# Nanobody design review: UPF0058 family protein from Natrialbaceae

The target is a UPF0058 family protein from Natrialbaceae, and the binder is a nanobody. Both chains are numbered sequentially, not by an antibody scheme.

Target sequence: MKKQSLVYMHGLLVQIRNELRDCGDVPADAYGEYDERNVSPMSVHRRKGAHGEAIGLLGEGILRTIAHQRDENELEKRERPLPSRVDGWELPDQ

Starting nanobody: QVQLVESGGGLVQAGGSLRLSCAASGSTDNIIVEGWYRQAPGKQRELVAAIILKVLIVYADSVKGRFTLSRDNAKNTVYLQMNSLKPEDTAVYYCNVFQNGFYWGQGTQVTVSS

Modelled complex:
């Protein structure tokens, strides 16, 4: 996967994490490992592998945050849509 | 709004298989996350398998190699194929969609007897 595509995905996942923090409870340490790596989407000079690792850690934190939510079908009243895709994104083999 | 209809749970012997289905209807554009979570009595709800942005699939370590998440885009339905089931897989399984909020199914019981 191209580095620029990883940087875009990294940024989108950060936005999703931020929106999830606004929606409800966040488990302790959901993003602890991500924070420890100190690699943000703006760290454009860091190597491609560092962004790939950050994406994995963010993905796990996002999914743990969702699992932690208690209220079913309770809508957050949001005035604008959440981001839902990154143009040009190609998923590597898992 | 998104409506979720779950099906496919039940009682099965260890080593057996089940296939869970989650059909989504309503305003299903811009789905961020869709997948399956489970909760056993006295435990917190935990990830089983989910797909982020329709491209990144993540499995819990405890189910890797045994469970498969797939999506039928035409039916807007997510499937969880559960093979080699173990008693510790016993739980209520919840379908989830994260979009402009959290949408959860009502839950379907999966019971694996030894």
């Amino acid at each position: 996967m191209k580095k620029q595509s990883l940087v875009y995905m990294h940024g989108l996942l950060v936005q999703i994490r931020n929106e999830l923090r606004d929606c409800g409870d966040v488990p302790a340490d959901a993003y602890g490992e991500y924070d420890e790596r100190n690699v943000s989407p703006m760290s454009v000079h860091r190597r491609k592998g560092a962004h790939g690792e950050a994406i994995g850690l963010l993905g796990e934190g996002i999914l743990r945050t969702i699992a932690h939510q208690r209220d079913e079908n309770e809508l957050e009243k949001r005035e604008r849509p959440l981001p839902s895709r990154v143009d040009g994104w190609e998923l590597p083999d898992q | 709004q998104v409506q979720l209809v779950e099906s496919g749970g039940g009682l099965v012997q260890a080593g057996g298989s089940l296939r869970l289905s989650c059909a989504a209807s309503g305003s299903t554009d811009n789905i961020i996350v869709e997948g399956w979570y489970r909760q056993a009595p006295g435990k917190q709800r935990e990830l089983v398998a989910a797909i982020i942005l329709k491209v990144l699939i993540v499995y819990a370590d405890s189910v890797k190699g045994r469970f498969t998440l797939s999506r039928d885009n035409a039916k807007n339905t997510v499937y969880l194929q559960m093979n080699s089931l173990k008693p510790e897989d016993t739980a209520v399984y919840y379908c989830n969609v994260f979009q402009n909020g959290f949408y959860w199914g009502q839950g379907t019981q999966v019971t694996v007897s030894s």

Every structure, and every gain, loss or neutral result below, is a computed estimate and not a measurement.

## 1. L53R + N100L

L53R + N100L was a predicted loss for binding, so the incumbent stayed. L53, in CDR2, had packed against the target's L12, I16 and S84, while N100, in CDR3, made only marginal contact with L75 and R78. The model gave no reliable placement for either new side chain. Arginine's charge probably sits poorly beside L12 and I16, but the pair does not show which substitution did the harm.

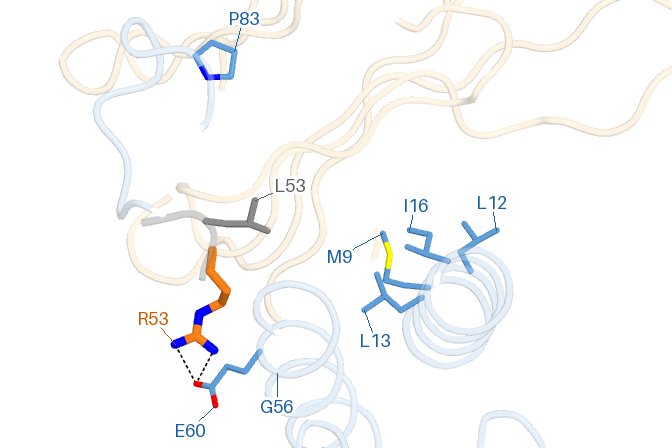
Close-up of L53R near target residues L12, L13 and I16, with the old side chain in gray, the new one in orange and the target's residues in blue. The close-ups each come from a single predicted structure, whose polar contacts are dashed; the description keeps to bonds found in a majority of the models.

## 2. I52L + N96M

With I52L + N96M applied, binding to the target was presumably reduced, and the incumbent was kept. I52, in CDR2, had packed on the target's G59 and L63; N96, in CDR3, just grazed I66. Neither replacement could be placed dependably. Both new side chains are hydrophobic, like much of the surface they face, so the contacts do not explain the result, and the two effects cannot be separated.

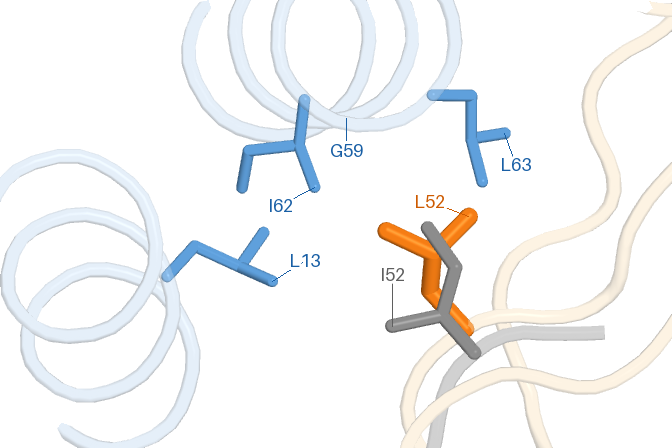
Close-up of I52L with target residues L13, G59, I62 and L63.

## 3. L53R + F102W

Predicted binding verdict for L53R + F102W in the binder: worsened. The incumbent was unchanged. L53 again gave up its packing on the target's L12, I16 and S84. F102, in CDR3, had covered L20, C23, I66 and Q69. The new contacts of both residues were too uncertain to read. A charge facing L12 and I16 is a plausible cost, though the larger aromatic at 102 could equally be to blame.

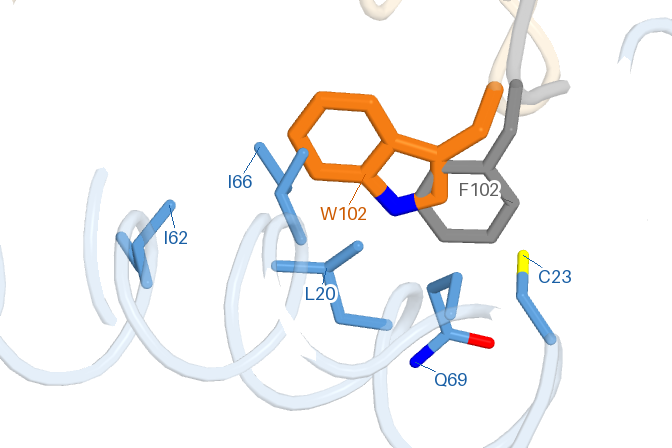
Close-up of F102W laid onto the earlier design's pose, with target residues L20, C23, I66 and Q69.

## 4. F102W

Logged F102W; predicted affinity for the target: worsened. The incumbent held its place. Here the substitution stood alone, so the loss belongs to it. Phenylalanine had packed on the target's L20, C23, I66 and Q69, and the model could not settle tryptophan there with any confidence. Both side chains are aromatic, so size is the likelier problem: the pocket may not have room for the bulkier ring system.

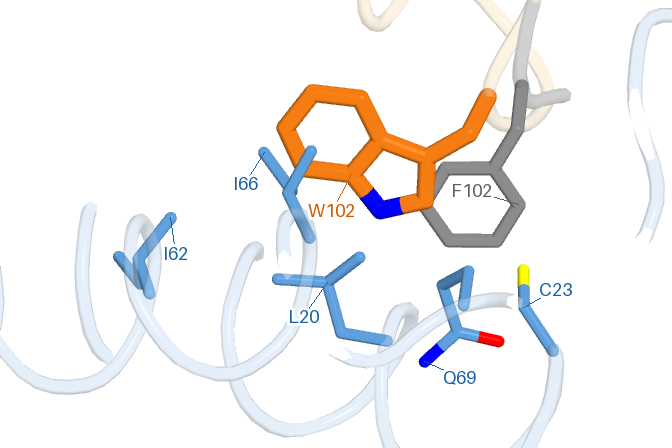
Close-up of F102W laid onto the earlier design's pose, with target residues L20, C23, I62, I66 and Q69.

## 5. L53I + N96Y

If L53I + N96Y were made, binding of this nanobody to the target would probably be compromised. The design was not carried forward. L53 had packed on the target's L12, I16 and S84, and N96 had brushed I66; no trustworthy contacts could be assigned to either replacement. Isoleucine is as hydrophobic as leucine and much the same size, so tyrosine's added bulk at 96 is one possible cause, but the pair leaves this open.

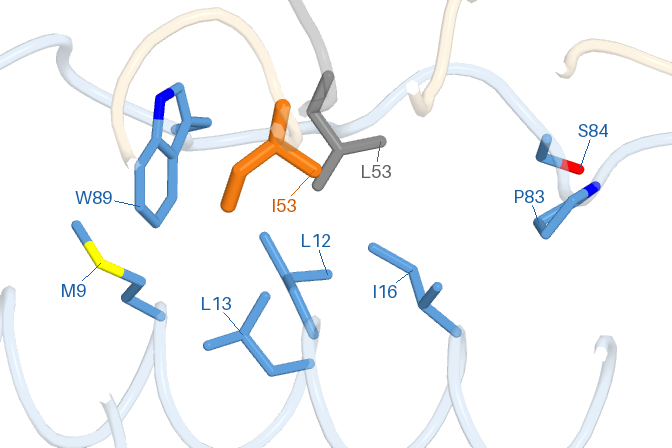
Close-up of L53I with target residues M9, L12, L13, I16 and S84.

## 6. F98I + F102R

The F98I + F102R variant was predicted to bind the target worse, leaving the incumbent in place. Both positions are in CDR3. F98 had packed on the target's L20, I66 and L82, and F102 on L20, C23, I66 and Q69. The model lost a clear view of both. Arginine puts a positive charge where an aromatic ring had met mostly hydrophobic residues, which probably hurt, though F98I may have contributed.

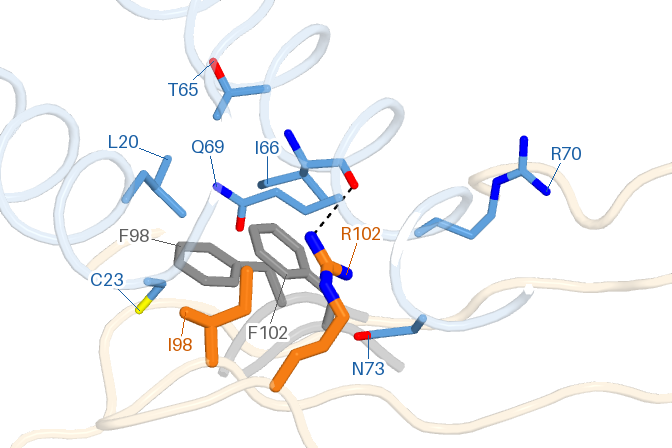
Close-up of F98I and F102R with target residues L20, C23, I66, Q69 and R70.

## 7. I32L + L53Y

I32L + L53Y was a predicted loss for binding, and the incumbent remained. I32, in CDR1, had packed on the target's I16, L82 and S84, next to the ground covered by L53 on L12, I16 and S84. Neither new side chain had a dependable position. Tyrosine is larger than leucine and carries a polar hydroxyl, so it may suit this hydrophobic patch less well, but I32L was not tested apart from it.

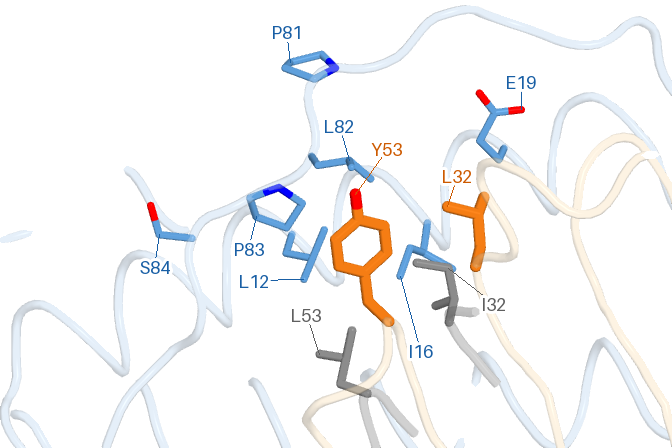
Close-up of I32L and L53Y with target residues L12, I16, L82 and S84.

## 8. L53A

With L53A applied, binding to the target was presumably reduced. The incumbent stood. As a lone substitution, it ties the loss directly to position 53. Leucine had packed on the target's L12, I16 and S84; alanine's contacts could not be modelled reliably. Alanine keeps the hydrophobic character but is much smaller, so the likely cost is side-chain surface that no longer covers the target.

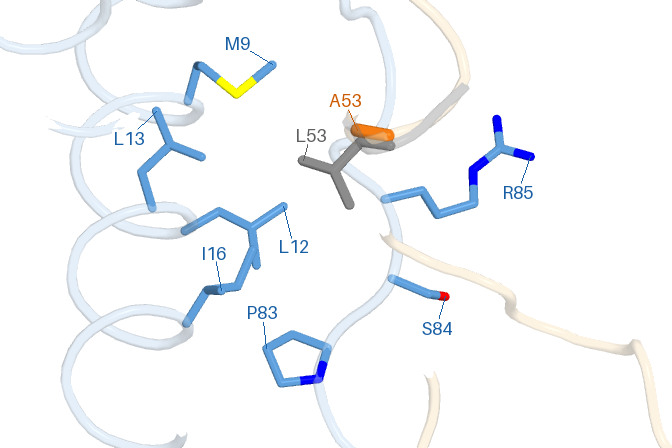
Close-up of L53A laid onto the earlier design's pose, with target residues M9, L12, L13, I16 and S84.

## 9. V33I

Predicted binding verdict for V33I in the binder: improved. This design became the new incumbent. V33, in CDR1, had packed on the target's I66; I33 packed on L63 instead, as the whole pose shifted. Elsewhere, L53 gained contact with L13 and F98 with I16. Isoleucine is slightly larger than valine and just as hydrophobic, so it probably fills this greasy helical surface a little better.

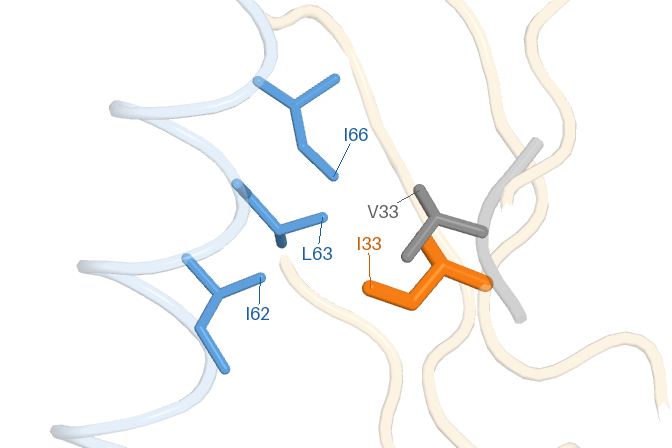
Close-up of V33I with target residues I62, L63 and I66.

## 10. I32W + V55D

Logged I32W + V55D; predicted affinity for the target: worsened. The V33I design remained the incumbent. W32 kept the contacts of I32 with the target's I16 and L82 and added L12. In CDR2, V55 had packed on M1 and W89, whereas D55 packed on M9. F102 also lost L75. Aspartate's negative charge is a poor match for these hydrophobic neighbors and may outweigh the extra tryptophan contact, though the pair cannot prove it.

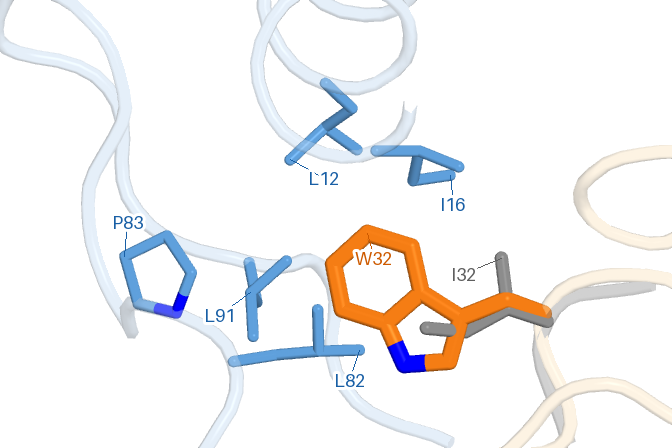
Close-up of I32W with the old binder laid onto the new pose and target residues L12, I16, L82 and L91.

## 11. V55S + F102P

If V55S + F102P were made, binding of this nanobody to the target would probably be untouched. With no gain, the design was not carried forward. S55 had only slight contact with the target's M1 and M9, where V55 had packed on M1 and W89. P102 kept a faint touch on I66, losing L20, Q69 and L75. The pose shifted: F98 gained I66, L53 lost L13, and R45 packed on R70 despite their like charges. New contacts may have offset the lost ones.

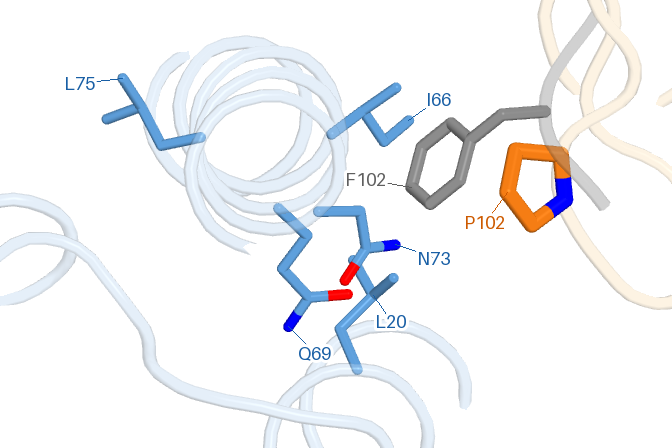
Close-up of F102P with target residues L20, I66, Q69, N73 and L75.

## 12. I32L + V58I

The I32L + V58I variant was predicted to bind the target far better, and it became the incumbent. L32 kept the packing on the target's L82 but not on I16. In CDR2, V58 had packed on E60 and L63; I58 kept both and added G59. The slightly larger isoleucine probably buries a little more hydrophobic surface, but the contact changes are small beside the size of the gain, and the two substitutions were not separated.

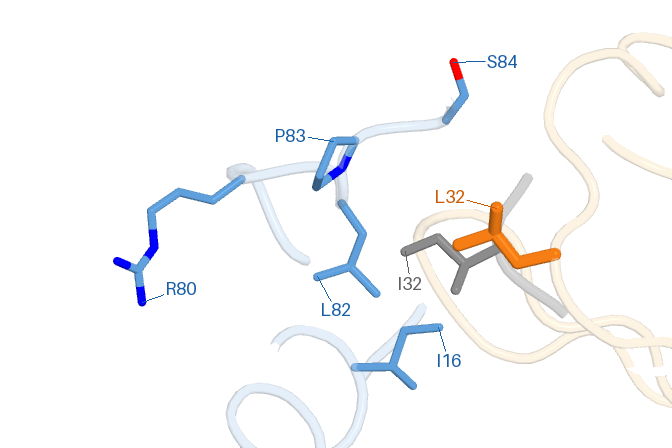
Close-up of I32L with target residues I16, R80, L82 and S84.

## 13. L32N + G101V

L32N + G101V was a large predicted loss for binding, so the incumbent was retained. The pose moved, and N32 packed on the target's I16 where L32 had packed on L82. In CDR3, G101 had lightly touched L75 and E76; V101 held no lasting contact. A polar asparagine is a weak partner for I16 and L82, which probably contributed, but G101V may have played its part.

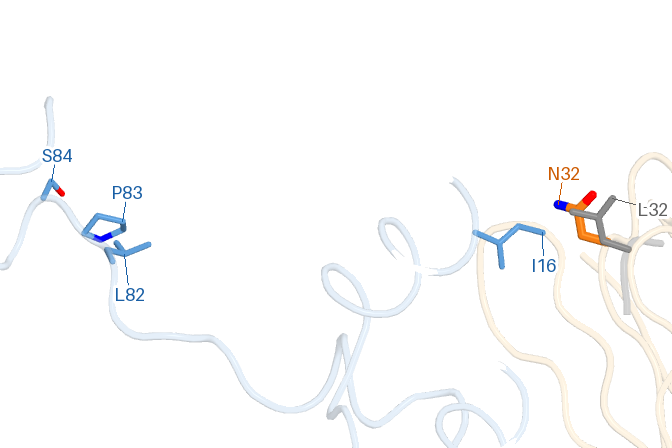
Close-up of L32N with target residues I16, L82, P83 and S84.

## 14. L32I + V55S

With L32I + V55S applied, binding to the target was presumably much reduced. The incumbent was not replaced. I32 packed on the target's I16 instead of L82, and S55 barely reached M9 where V55 had packed on M1 and M9. Serine offers less hydrophobic surface, a likely cost, yet V55S had also been part of a neutral pair in an earlier background. The contacts do not account for so large a drop or assign it to one position.

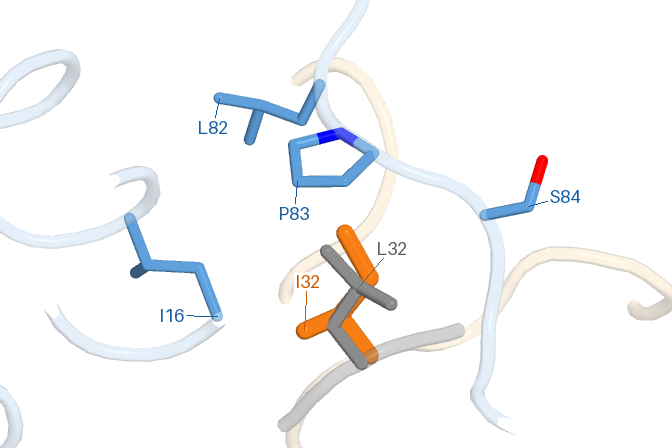
Close-up of L32I with target residues I16, L82, P83 and S84.

## 15. F98L

Predicted binding verdict for F98L in the binder: steady. The incumbent kept its phenylalanine. F98 had packed on the target's I16, L20 and L82, while L98 held only L82. This substitution was made alone, so position 98 appears to tolerate the change. Leucine is still hydrophobic, which may be enough here even without an aromatic ring.

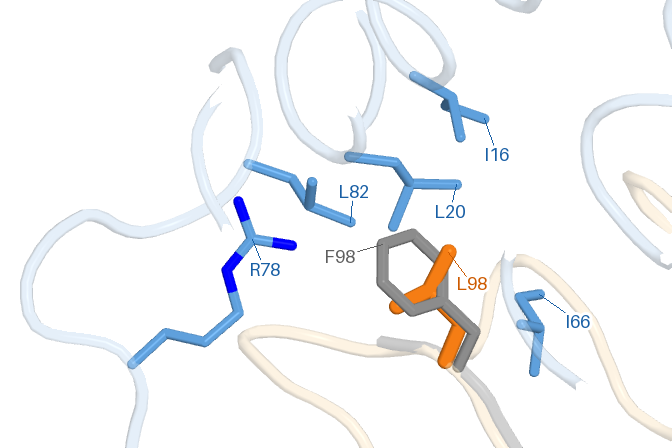
Close-up of F98L with target residues I16, L20, I66 and L82.

## 16. I52L + F102I

Logged I52L + F102I; predicted affinity for the target: improved. This design became the incumbent. L52 held the same packing on the target's G59 and L63. I102 kept L20, I66 and Q69 but gave up N73 and L75, and the side chain of framework Y37 gained a hydrogen bond to the backbone of L63. A compact aliphatic residue probably suits the site around L20 and I66, though the gain belongs to the pair.

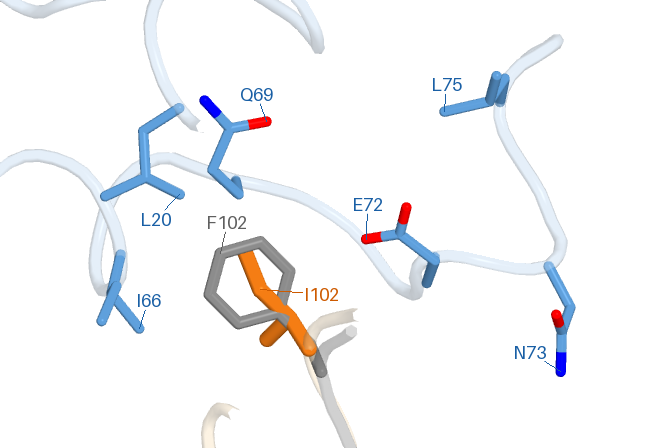
Close-up of F102I with target residues L20, I66, Q69, N73 and L75.

## 17. L56Y + N96W

If L56Y + N96W were made, binding of this nanobody to the target would probably be badly compromised. The incumbent stayed. L56, in CDR2, had made slight contact with the target's L13 and I55, and N96 with I66. Neither aromatic replacement could be positioned with confidence. Both are much bulkier than what they replaced, so crowding is a reasonable suspicion, but their shares cannot be divided.

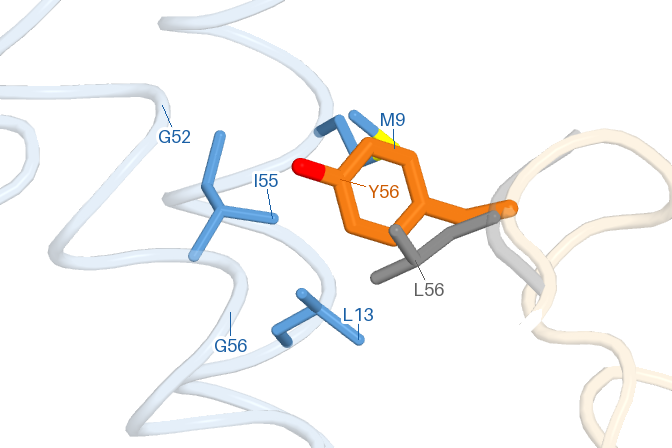
Close-up of L56Y laid onto the earlier design's pose, with target residues M9, L13, I55 and G56.

## 18. L56P

The L56P variant was predicted to bind the target far worse, and the incumbent was kept. Alone, this substitution removed the light touch on the target's L13 and I55. It also coincided with the loss of both hydrogen bonds from the side chain of framework R45 to the backbone of A67 and Q69. Proline restricts the backbone, so it may have disturbed the shape of CDR2 as well as its contacts.

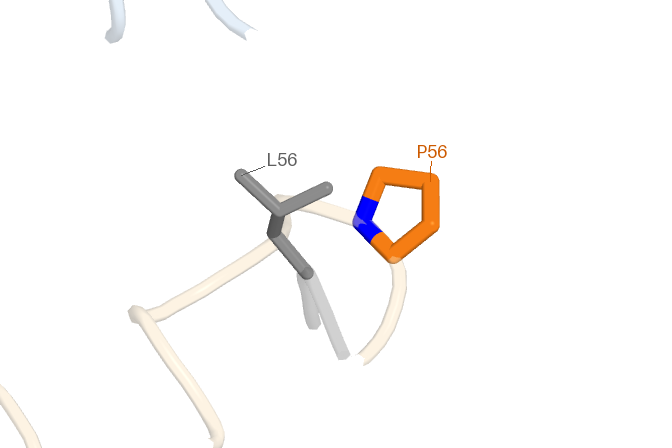
Close-up of L56P with the old binder laid onto the new pose and no target residue drawn.

## The final design

The best design carries I32L, V33I, I52L, V58I and F102I, and its predicted binding is far better than that of the starting nanobody.

Final nanobody: QVQLVESGGGLVQAGGSLRLSCAASGSTDNILIEGWYRQAPGKQRELVAAILLKVLIIYADSVKGRFTLSRDNAKNTVYLQMNSLKPEDTAVYYCNVFQNGIYWGQGTQVTVSS

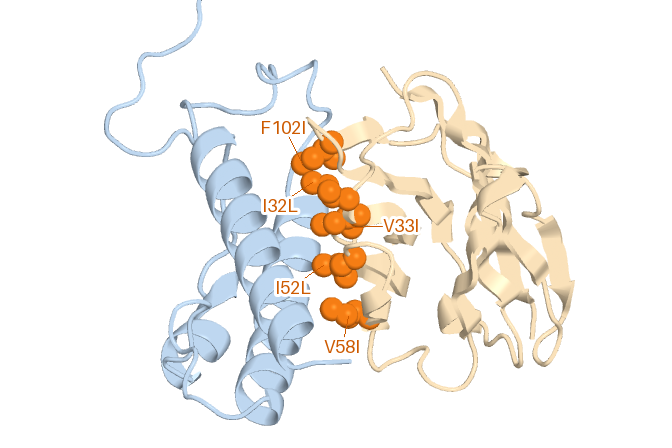
The whole final complex, with the target in pale blue, the binder in pale orange and the side chains that differ from the start as orange spheres.

## What this target wants from a binder

The predictions favor a closely fitted hydrophobic face. In the final model, the binder's I33, L47, A50, L52, I58, I102 and W104 gather around the target's L63 and I66, while L32, L53 and F98 cover the stretch from M9 to L20. Two framework side chains add polar anchors: Y37 to the backbone of L63, and R45 to the backbone of A67 and Q69. Neither was varied, so their value is inferred from contacts alone.

Position 33 favors isoleucine over valine, the clearest gain because it was tested alone. Position 53 favors leucine: alanine alone was worse, and arginine, isoleucine and tyrosine all appeared in losing pairs. Position 102 favors a compact aliphatic residue; tryptophan alone was worse, arginine fell in a losing pair, and isoleucine came in a winning one. Leucine at 32 and isoleucine at 58 rose together, so their shares are unknown. Leucine at 52 appeared in both a losing and a winning pair, so its own effect is unresolved. Position 98 accepts phenylalanine or leucine.

The predictions advise against proline at 56. With less certainty, they also caution against charge at 53, 55 or 102, asparagine at 32, and large side chains at 96, since each appeared only in losing combinations. At 55, valine is the safer choice: serine was neutral in one pair and part of a large loss in another.